The target is the bacterial antitoxin HigA: MKQVKHISPIRSERDYENALREIDELIDSKPGTPGFDRLEVLSILTEAWEEQYHPIYTGDIDPVDVIRFWLEQNNLTRKDLEPYIGSRAKVSEVLSGKRPLSMLMIRKLVGAGIPADLLIKPILLDKAA

The starting design is a 65-residue minibinder: SKSEEQLAAIERLVLHPRIKMKQLDAQGDSPEIQNEKLVHGIVFGIKLQQLIDKLIELIKEEAAQ

Co-folded model of the target and the binder:
């Protein structure tokens, strides 16, 4: 007989802290197990509580932020953007926001492994309450 | 303190992406899943940098008082 584990809403800071302790107990659960399913649900519930009672401010993420992050993560410099963007001056203008990315620049950067979704438009993030 | 609250926020931030990445890993290696993992990782990394920069700012402000 299948047993469904009880799922309770978070109605207080105490409930939230209990949920976090249960997450710690389940964190090593393997996907495809009931423990992992429960972990996913608790993650959703605790995130919702955090958005309401422990808001975190993060700014919008624009394509220049993505390019700078990509350079850093790959140990690349501004010179390494020249094959994708053009002259040193064009690279400087793109990184400072004075020159928008052209479709050709975007296609080349996507070819280098940057997701197109992050280069076409900024990611708009919810503001902290 | 504000820096202690910011550190707690960072600790909470890293928990949920860890769970999400495990979920995506379990869904296979399709181009769509690989793209979602890459987008997720980049967004998480940038958010984390923003929160760490704010933490450093708060620590400096508190030390100046």
């Amino acid at each position: 007989m299948k047993q469904v584990k009880h799922i309770s809403p978070i109605r207080s800071e105490r409930d939230y802290e209990n949920a976090l302790r249960e997450i710690d107990e389940l964190i090593d659960s393997k996907p495809g197990t009931p423990g992992f399913d429960r972990l996913e649900v608790l993650s959703i519930l605790t995130e919702a509580w955090e958005e309401q009672y422990h808001p975190i401010y993060t700014g919008d993420i624009d394509p220049v932020d993505v390019i700078r992050f990509w350079l850093e993560q790959n140990n690349l410099t501004r010179k390494d953007l020249e094959p994708y963007i053009g002259s040193r001056a064009k690279v400087s203008e793109v990184l400072s926001g004075k020159r928008p990315l052209s479709m050709l620049m975007i296609r080349k950067l996507v070819g280098a492994g940057i997701p197109a979704d992050l280069l076409i438009k900024p990611i708009l993030l919810d503001k902290a309450a | 303190s504000k820096s202690e609250e910011q550190l707690a926020a960072i600790e909470r931030l890293v928990l949920h992406p860890r769970i999400k990445m495990k979920q995506l890993d379990a869904q296979g290696d399709s181009p769509e899943i690989q793209n979602e993992k890459l987008v997720h990782g980049i967004v998480f990394g940038i958010k984390l940098q923003q929160l760490i920069d704010k933490l450093i700012e708060l620590i400096k402000e508190e030390a100046a008082q």

The binder lays two helices against the target. The first runs past target I23, I27, F36 and L39 and a polar stretch containing S43, E47 and E50. The second meets target I56 through I61, V66, F69, P115 and L118. Every structure and outcome here is computed, with no affinity measurement behind it. Each candidate edits the parent, meaning the best design so far.

## Candidate 1: position 23

Does Q23L push affinity up or down? Neither, the prediction suggests. Binder Q23 lies against target F36 and E40 and hydrogen-bonds to E40. Leucine keeps both neighbors but cannot make that bond, and binder A26 now reaches F36. Extra nonpolar contact may offset the loss. The parent stays.

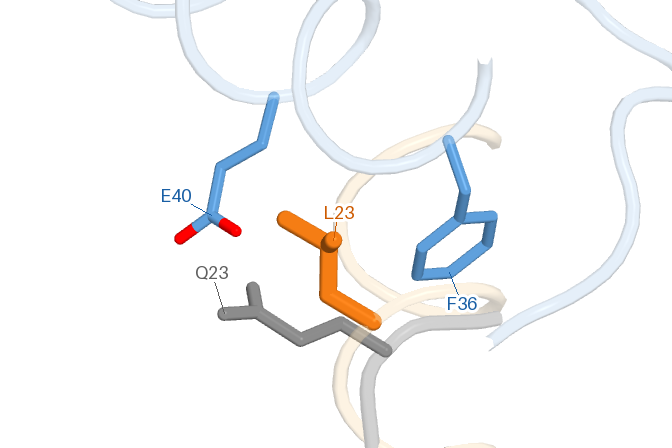
Q23L beside target F36 and E40, with the old side chain gray, the new one orange and target residues blue. These views use one predicted model apiece and draw its polar contacts as dashes; the text counts only contacts that most of the models share.

## Candidate 2: positions 12, 19 and 23

Does R12N/I19V/Q23V damage the interface? Yes, predicted binding suffers. Binder N12 leaves arginine's partners, target E50 and H54, and hydrogen-bonds to target Y16. The shorter V19 keeps target L39 and S43 but misses I27, while V23 gives up the bond to target E40. Any of these could contribute.

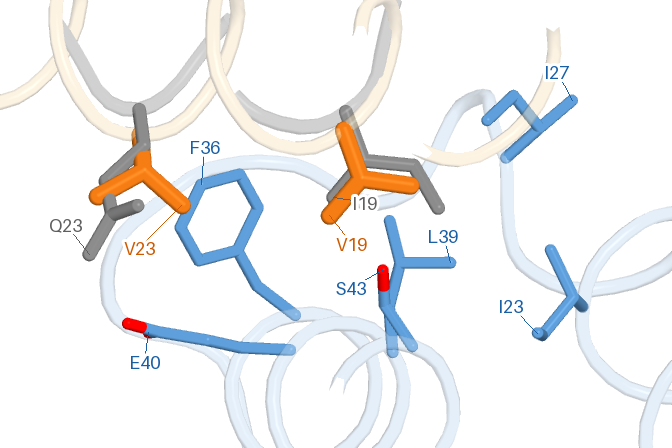
I19V and Q23V among target I23, I27, F36, L39, E40 and S43.

## Candidate 3: positions 12, 38 and 51

Is R12N/L38N/L51I an improvement over the parent? No, it is a predicted step backward. Binder N12 again leaves target E50 and H54, this time for L20. N38 stays by target P115 and adds a hydrogen bond to the G113 backbone, and I51 keeps target I56 and T58. Losing arginine's reach and charge near an acidic residue is a plausible cause, though not an isolated one.

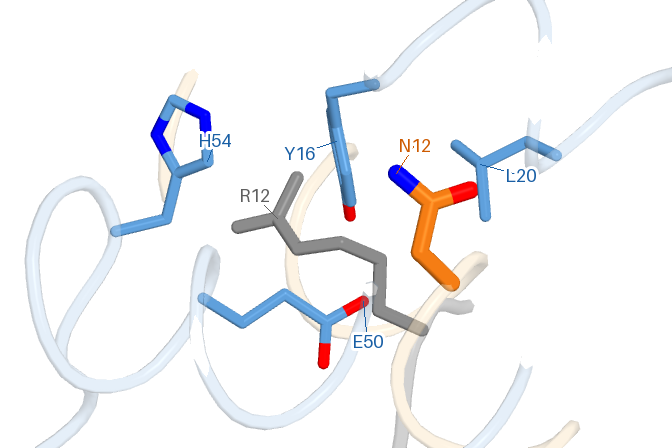
R12N with target Y16, L20, E50 and H54.

## Candidate 4: positions 38, 46 and 51

Which way does L38I/I46E/L51P move affinity? Sharply down in the prediction, with no reliable placement of the binder. In the parent, binder L38 touches target P115, I46 nestles among target I61, D65, V66 and F69, and L51 covers target I56 and T58. Glutamate would bring a negative charge into a mostly greasy patch beside an aspartate, and proline tends to break helices. Both are suspects.

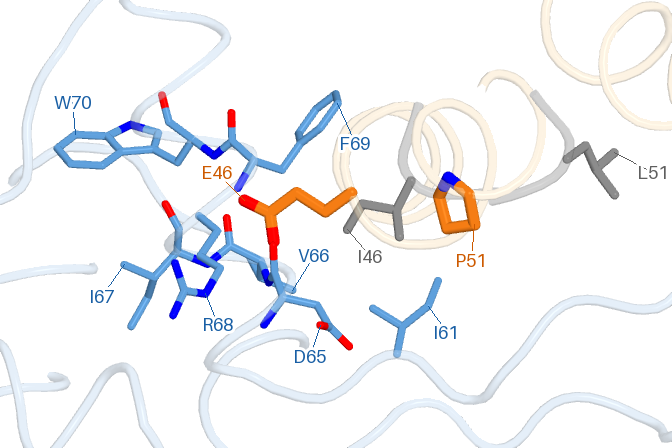
I46E and L51P laid onto the parent's pose, near target I61, D65, V66 and F69.

## Candidate 5: position 33

Does I33T harm the interface? No, binding is expected to hold. Neither isoleucine nor threonine at this spot on the second helix contacts the target steadily. Elsewhere, binder H16 gains target T46 and binder A9 loses target I56, with no clear net effect. The edit is not kept.

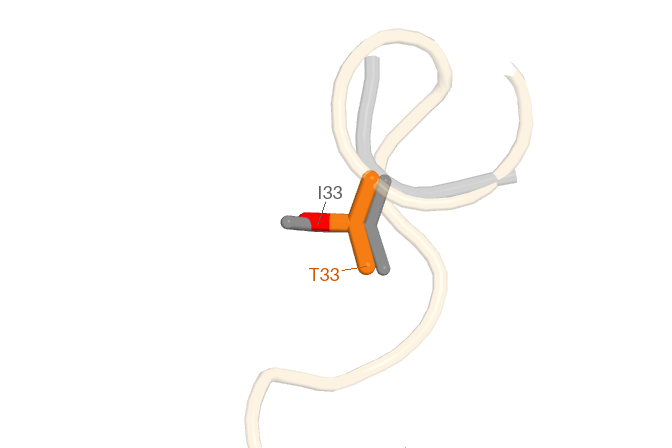
I33T, with no target residue close enough to draw.

## Candidate 6: position 8

Does A8R improve on the parent? No, it is predicted to be on par. The long, charged arginine finds no lasting partner on the target, just as alanine had none. Neighboring binder A9 slips off target I56 at little apparent cost.

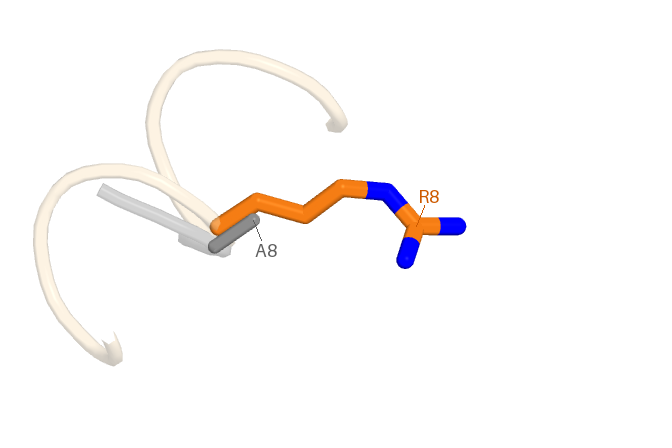
A8R, with no target residue near enough to show.

## Candidate 7: position 38

Does L38A raise or lower affinity? Neither, as modelled. Binder L38 rests on target P115, which alanine only grazes, while binder N35 picks up a hydrogen bond to target D117. The leucine seems dispensable, or the new bond may cover for it.

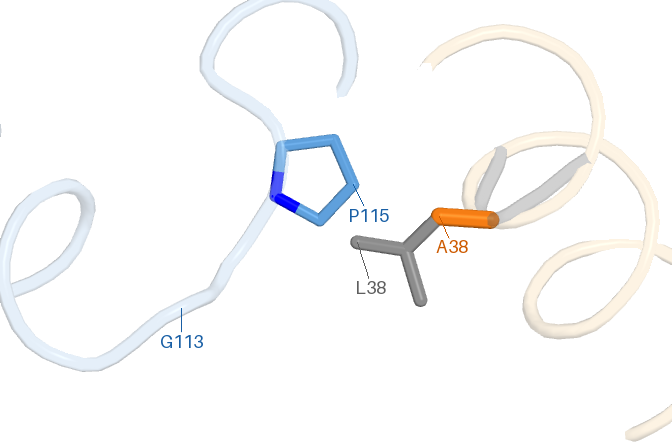
L38A next to target G113 and P115.

## Candidate 8: positions 12, 22 and 39

Does R12Q/K22Y/V39F hurt binding? Yes, severely in the prediction, which yields no trustworthy complex. In the parent, binder R12 meets target E50 and H54, K22 hydrogen-bonds to the target I27 backbone, and V39 fits against target P115 and L118. The edits remove two positive charges and add two bulky rings, so lost attraction or crowding could be responsible.

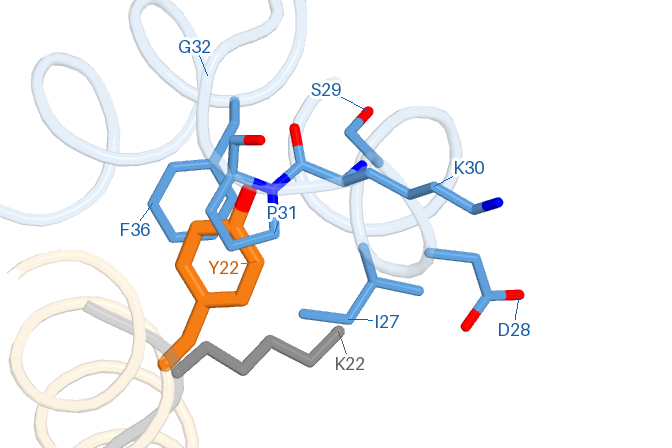
K22Y laid onto the parent's pose, near target I27, D28, P31 and F36.

## Candidate 9: position 34

Is Q34K a better binder than the parent? No, the two are predicted to be level. This position on the second helix has no steady target contact with either side chain, so the added charge presumably faces solvent.

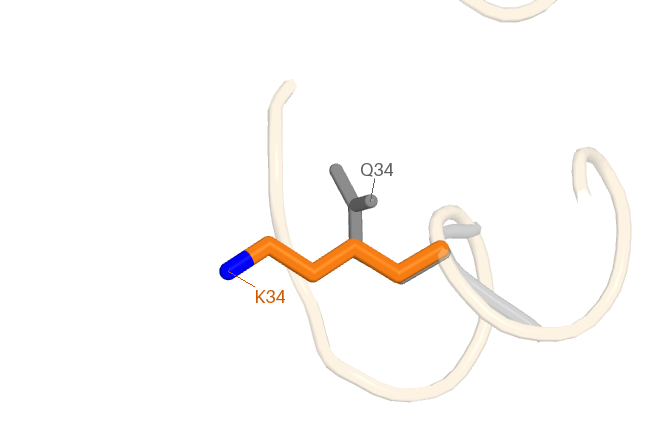
Q34K, with no target residue within drawing range.

## Candidate 10: positions 16, 23 and 35

Does H16R/Q23L/N35H send affinity up or down? Neither direction, by the prediction. Binder H16 hydrogen-bonds to target S43 and E50. Arginine keeps S43, bonds to T46 too, and forms a salt bridge with E50. Binder H35 hydrogen-bonds to target D117, which asparagine only brushed.

Meanwhile, L23 loses the bond to target E40, and binder I19 shifts from target I27 and L39 to I23. Gains and losses may cancel, and the starting design remains the parent.

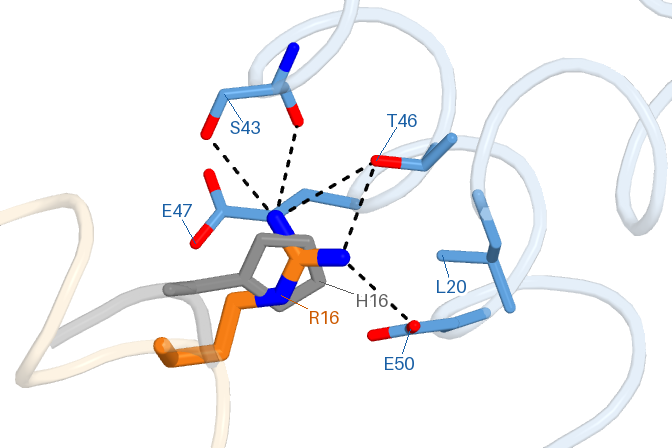
H16R among target S43, T46, E47 and E50.

## Candidate 11: positions 17, 33 and 49

Does P17S/I33T/Q49K damage the interface? No, it is predicted to benefit binding, and all three edits carry into the new parent. The contacts don't explain the gain. Binder positions 17 and 33 stay clear of the target, and K49 only skims target E72, where glutamine hydrogen-bonded and also touched F69.

Replacing proline may relax the first helix, and lysine may suit the acidic surroundings. I33T alone made no clear difference, but no single edit can be credited.

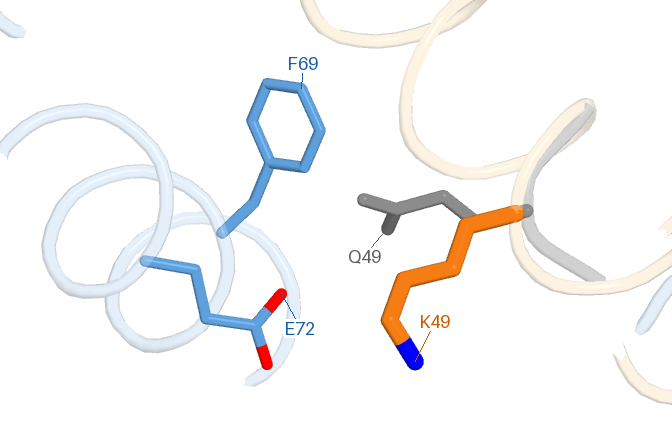
Q49K near target F69 and E72.

## Candidate 12: position 40

Is H40N an improvement over this parent? No, predicted binding is about the same. Although it adjoins binder V39 on the second helix, position 40 makes no steady target contact as histidine or asparagine. The histidine stays.

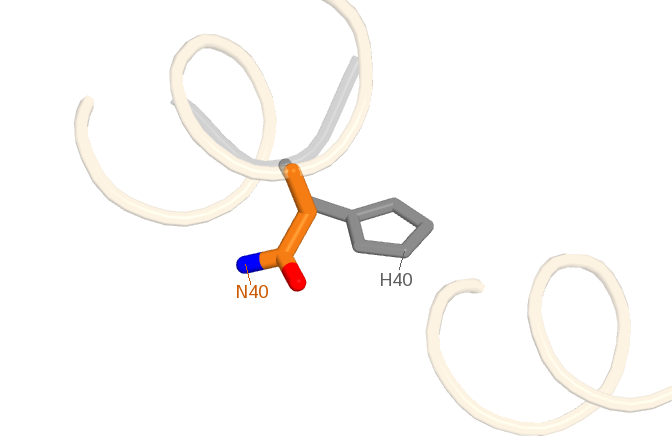
H40N, with no target residue close enough to include.

## Candidate 13: positions 12, 16 and 38

Where does R12Y/H16K/L38W take affinity? Far down, according to the prediction. Binder Y12 abandons target E50 and H54 for L20. K16 forms a salt bridge with target E50 but loses histidine's contacts with S43 and E47.

Binder W38 spreads well beyond target P115, reaching V66, F69, W70, I114 and L118, while binder Q50 loses its bond to the target G59 backbone. The ring may displace the second helix, or the first helix's losses may dominate. Either way, a bigger footprint does not rescue this candidate.

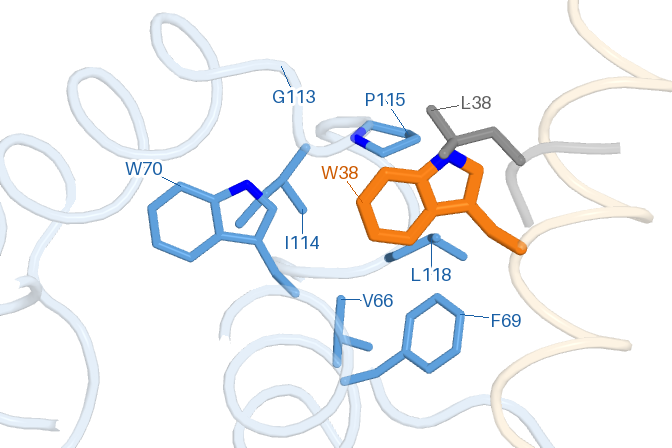
L38W among target V66, F69, W70, I114, P115 and L118.

## Candidate 14: position 22

Does K22W weaken the interface? Yes, modelled binding suffers. Tryptophan touches target I27, D28, F36 and L39, but gives up lysine's hydrogen bond to the I27 backbone. Binder Q23 also loses its bond to target E40. A flexible, positively charged donor probably suits this edge, near acidic D28, better than a rigid ring.

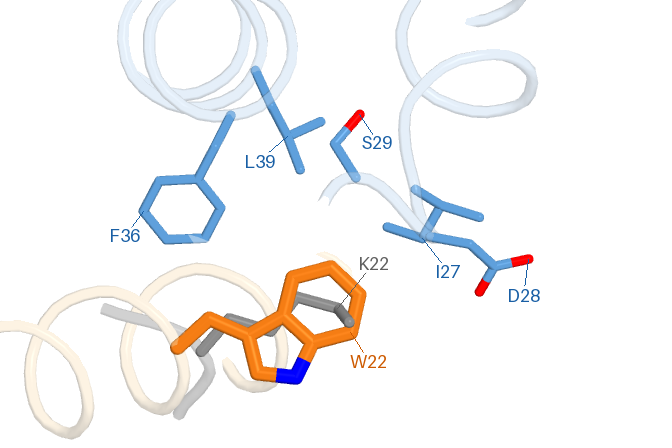
K22W beside target I27, D28, F36 and L39.

## Candidate 15: positions 18, 46 and 51

Does R18F/I46V/L51I beat the parent? No, it is predicted to fall behind. Binder F18 leans on target I27, which this parent's arginine hardly reaches, but removes a positive charge. The smaller V46 loses target V66, although binder I42 picks it up. I51 keeps target I56 and T58, and binder R12 loses target H54. A less snug fit at 46 is one possible cause among several.

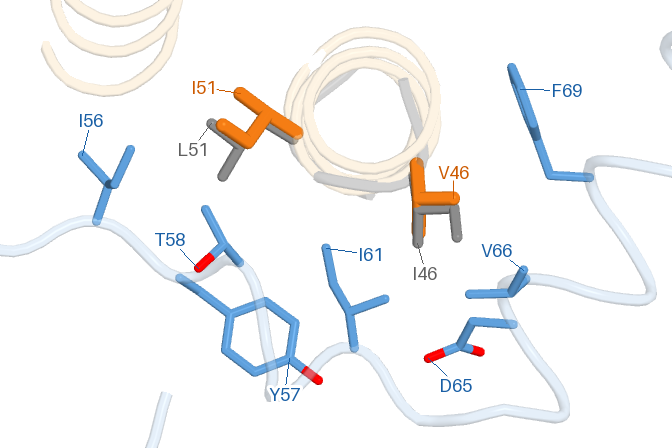
I46V and L51I with target I56, T58, I61, D65, V66 and F69.

## Candidate 16: position 23

Does Q23L push this parent's affinity up or down? Up, in the prediction, and it becomes the new parent. As before, leucine stays against target F36 and E40, drops the hydrogen bond, and binder A26 gains F36. A nonpolar side chain plausibly suits that aromatic ring.

Yet the same edit was neutral in the starting design, and the contacts don't show why. Its value seems to depend on the background supplied by P17S/I33T/Q49K.

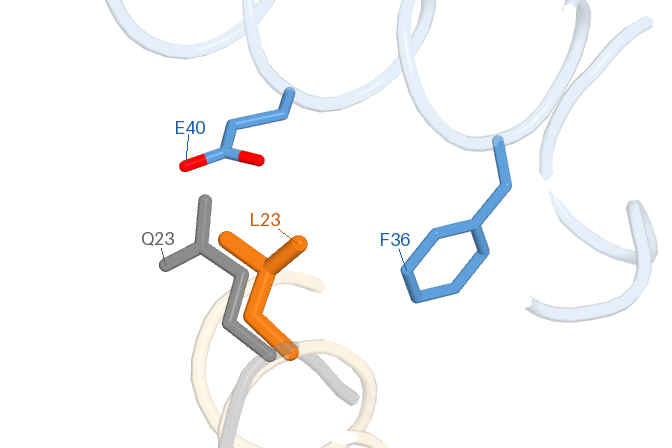
Q23L against target F36 and E40.

## Candidate 17: position 19

Does I19M damage the interface? Yes, predicted binding drops steeply. Methionine keeps target L39 and S43 but swaps I27 for I23. Farther along the helix, binder R12 leaves target E50 and H54 for Y16, and binder A9 moves from target I56 to Y57. The longer, unbranched side chain seems to reseat the first helix. That wider shift may matter most, since candidate 10 lost the same I27 contact without a net penalty.

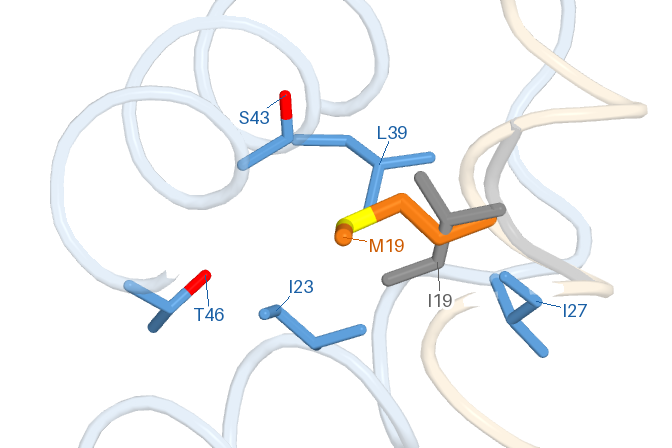
I19M among target I23, I27, L39, S43 and T46.

## The best design and what HigA wants

The best design is candidate 16, which carries P17S/Q23L/I33T/Q49K and is predicted to bind far better than the start, with a confidently modelled interface: SKSEEQLAAIERLVLHSRIKMKLLDAQGDSPETQNEKLVHGIVFGIKLKQLIDKLIELIKEEAAQ

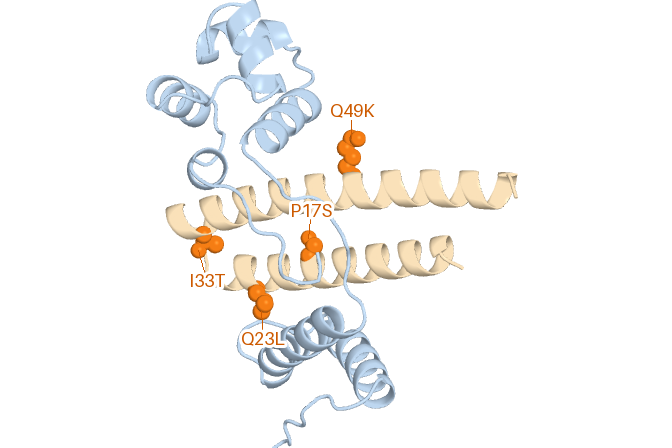
The final complex, with the target pale blue, the binder pale orange and side chains that differ from the start as orange spheres.

On the binder's first helix, the predictions favor isoleucine at 19 against target I27 and L39, lysine at 22 for the I27 backbone, and leucine at 23 beside target F36, at least alongside S17, T33 and K49. Position 16 appears to want a hydrogen-bonding side chain spanning target S43 and E50, such as histidine or possibly arginine. Arginine at 12 looks worth keeping: every candidate replacing it fared worse, though always with other edits.

On the second helix, the favored design sets aliphatic V39, I42, I46 and L51 along the target's nonpolar surface, from P115 and L118 past F69 to I56. Binder K47 lies against target T58 and I61, and Q50 bonds to the G59 backbone. Of these, only 39, 46 and 51 were varied, never alone. Binder positions 8, 33, 34 and 40 tolerate the substitutions tried, and 38 accepts alanine.

The predictions argue against methionine at 19 and tryptophan at 22. On the weaker evidence of combined edits, they also discourage large rings at 38 or 39, a negative charge or smaller side chain at 46, and proline at 51.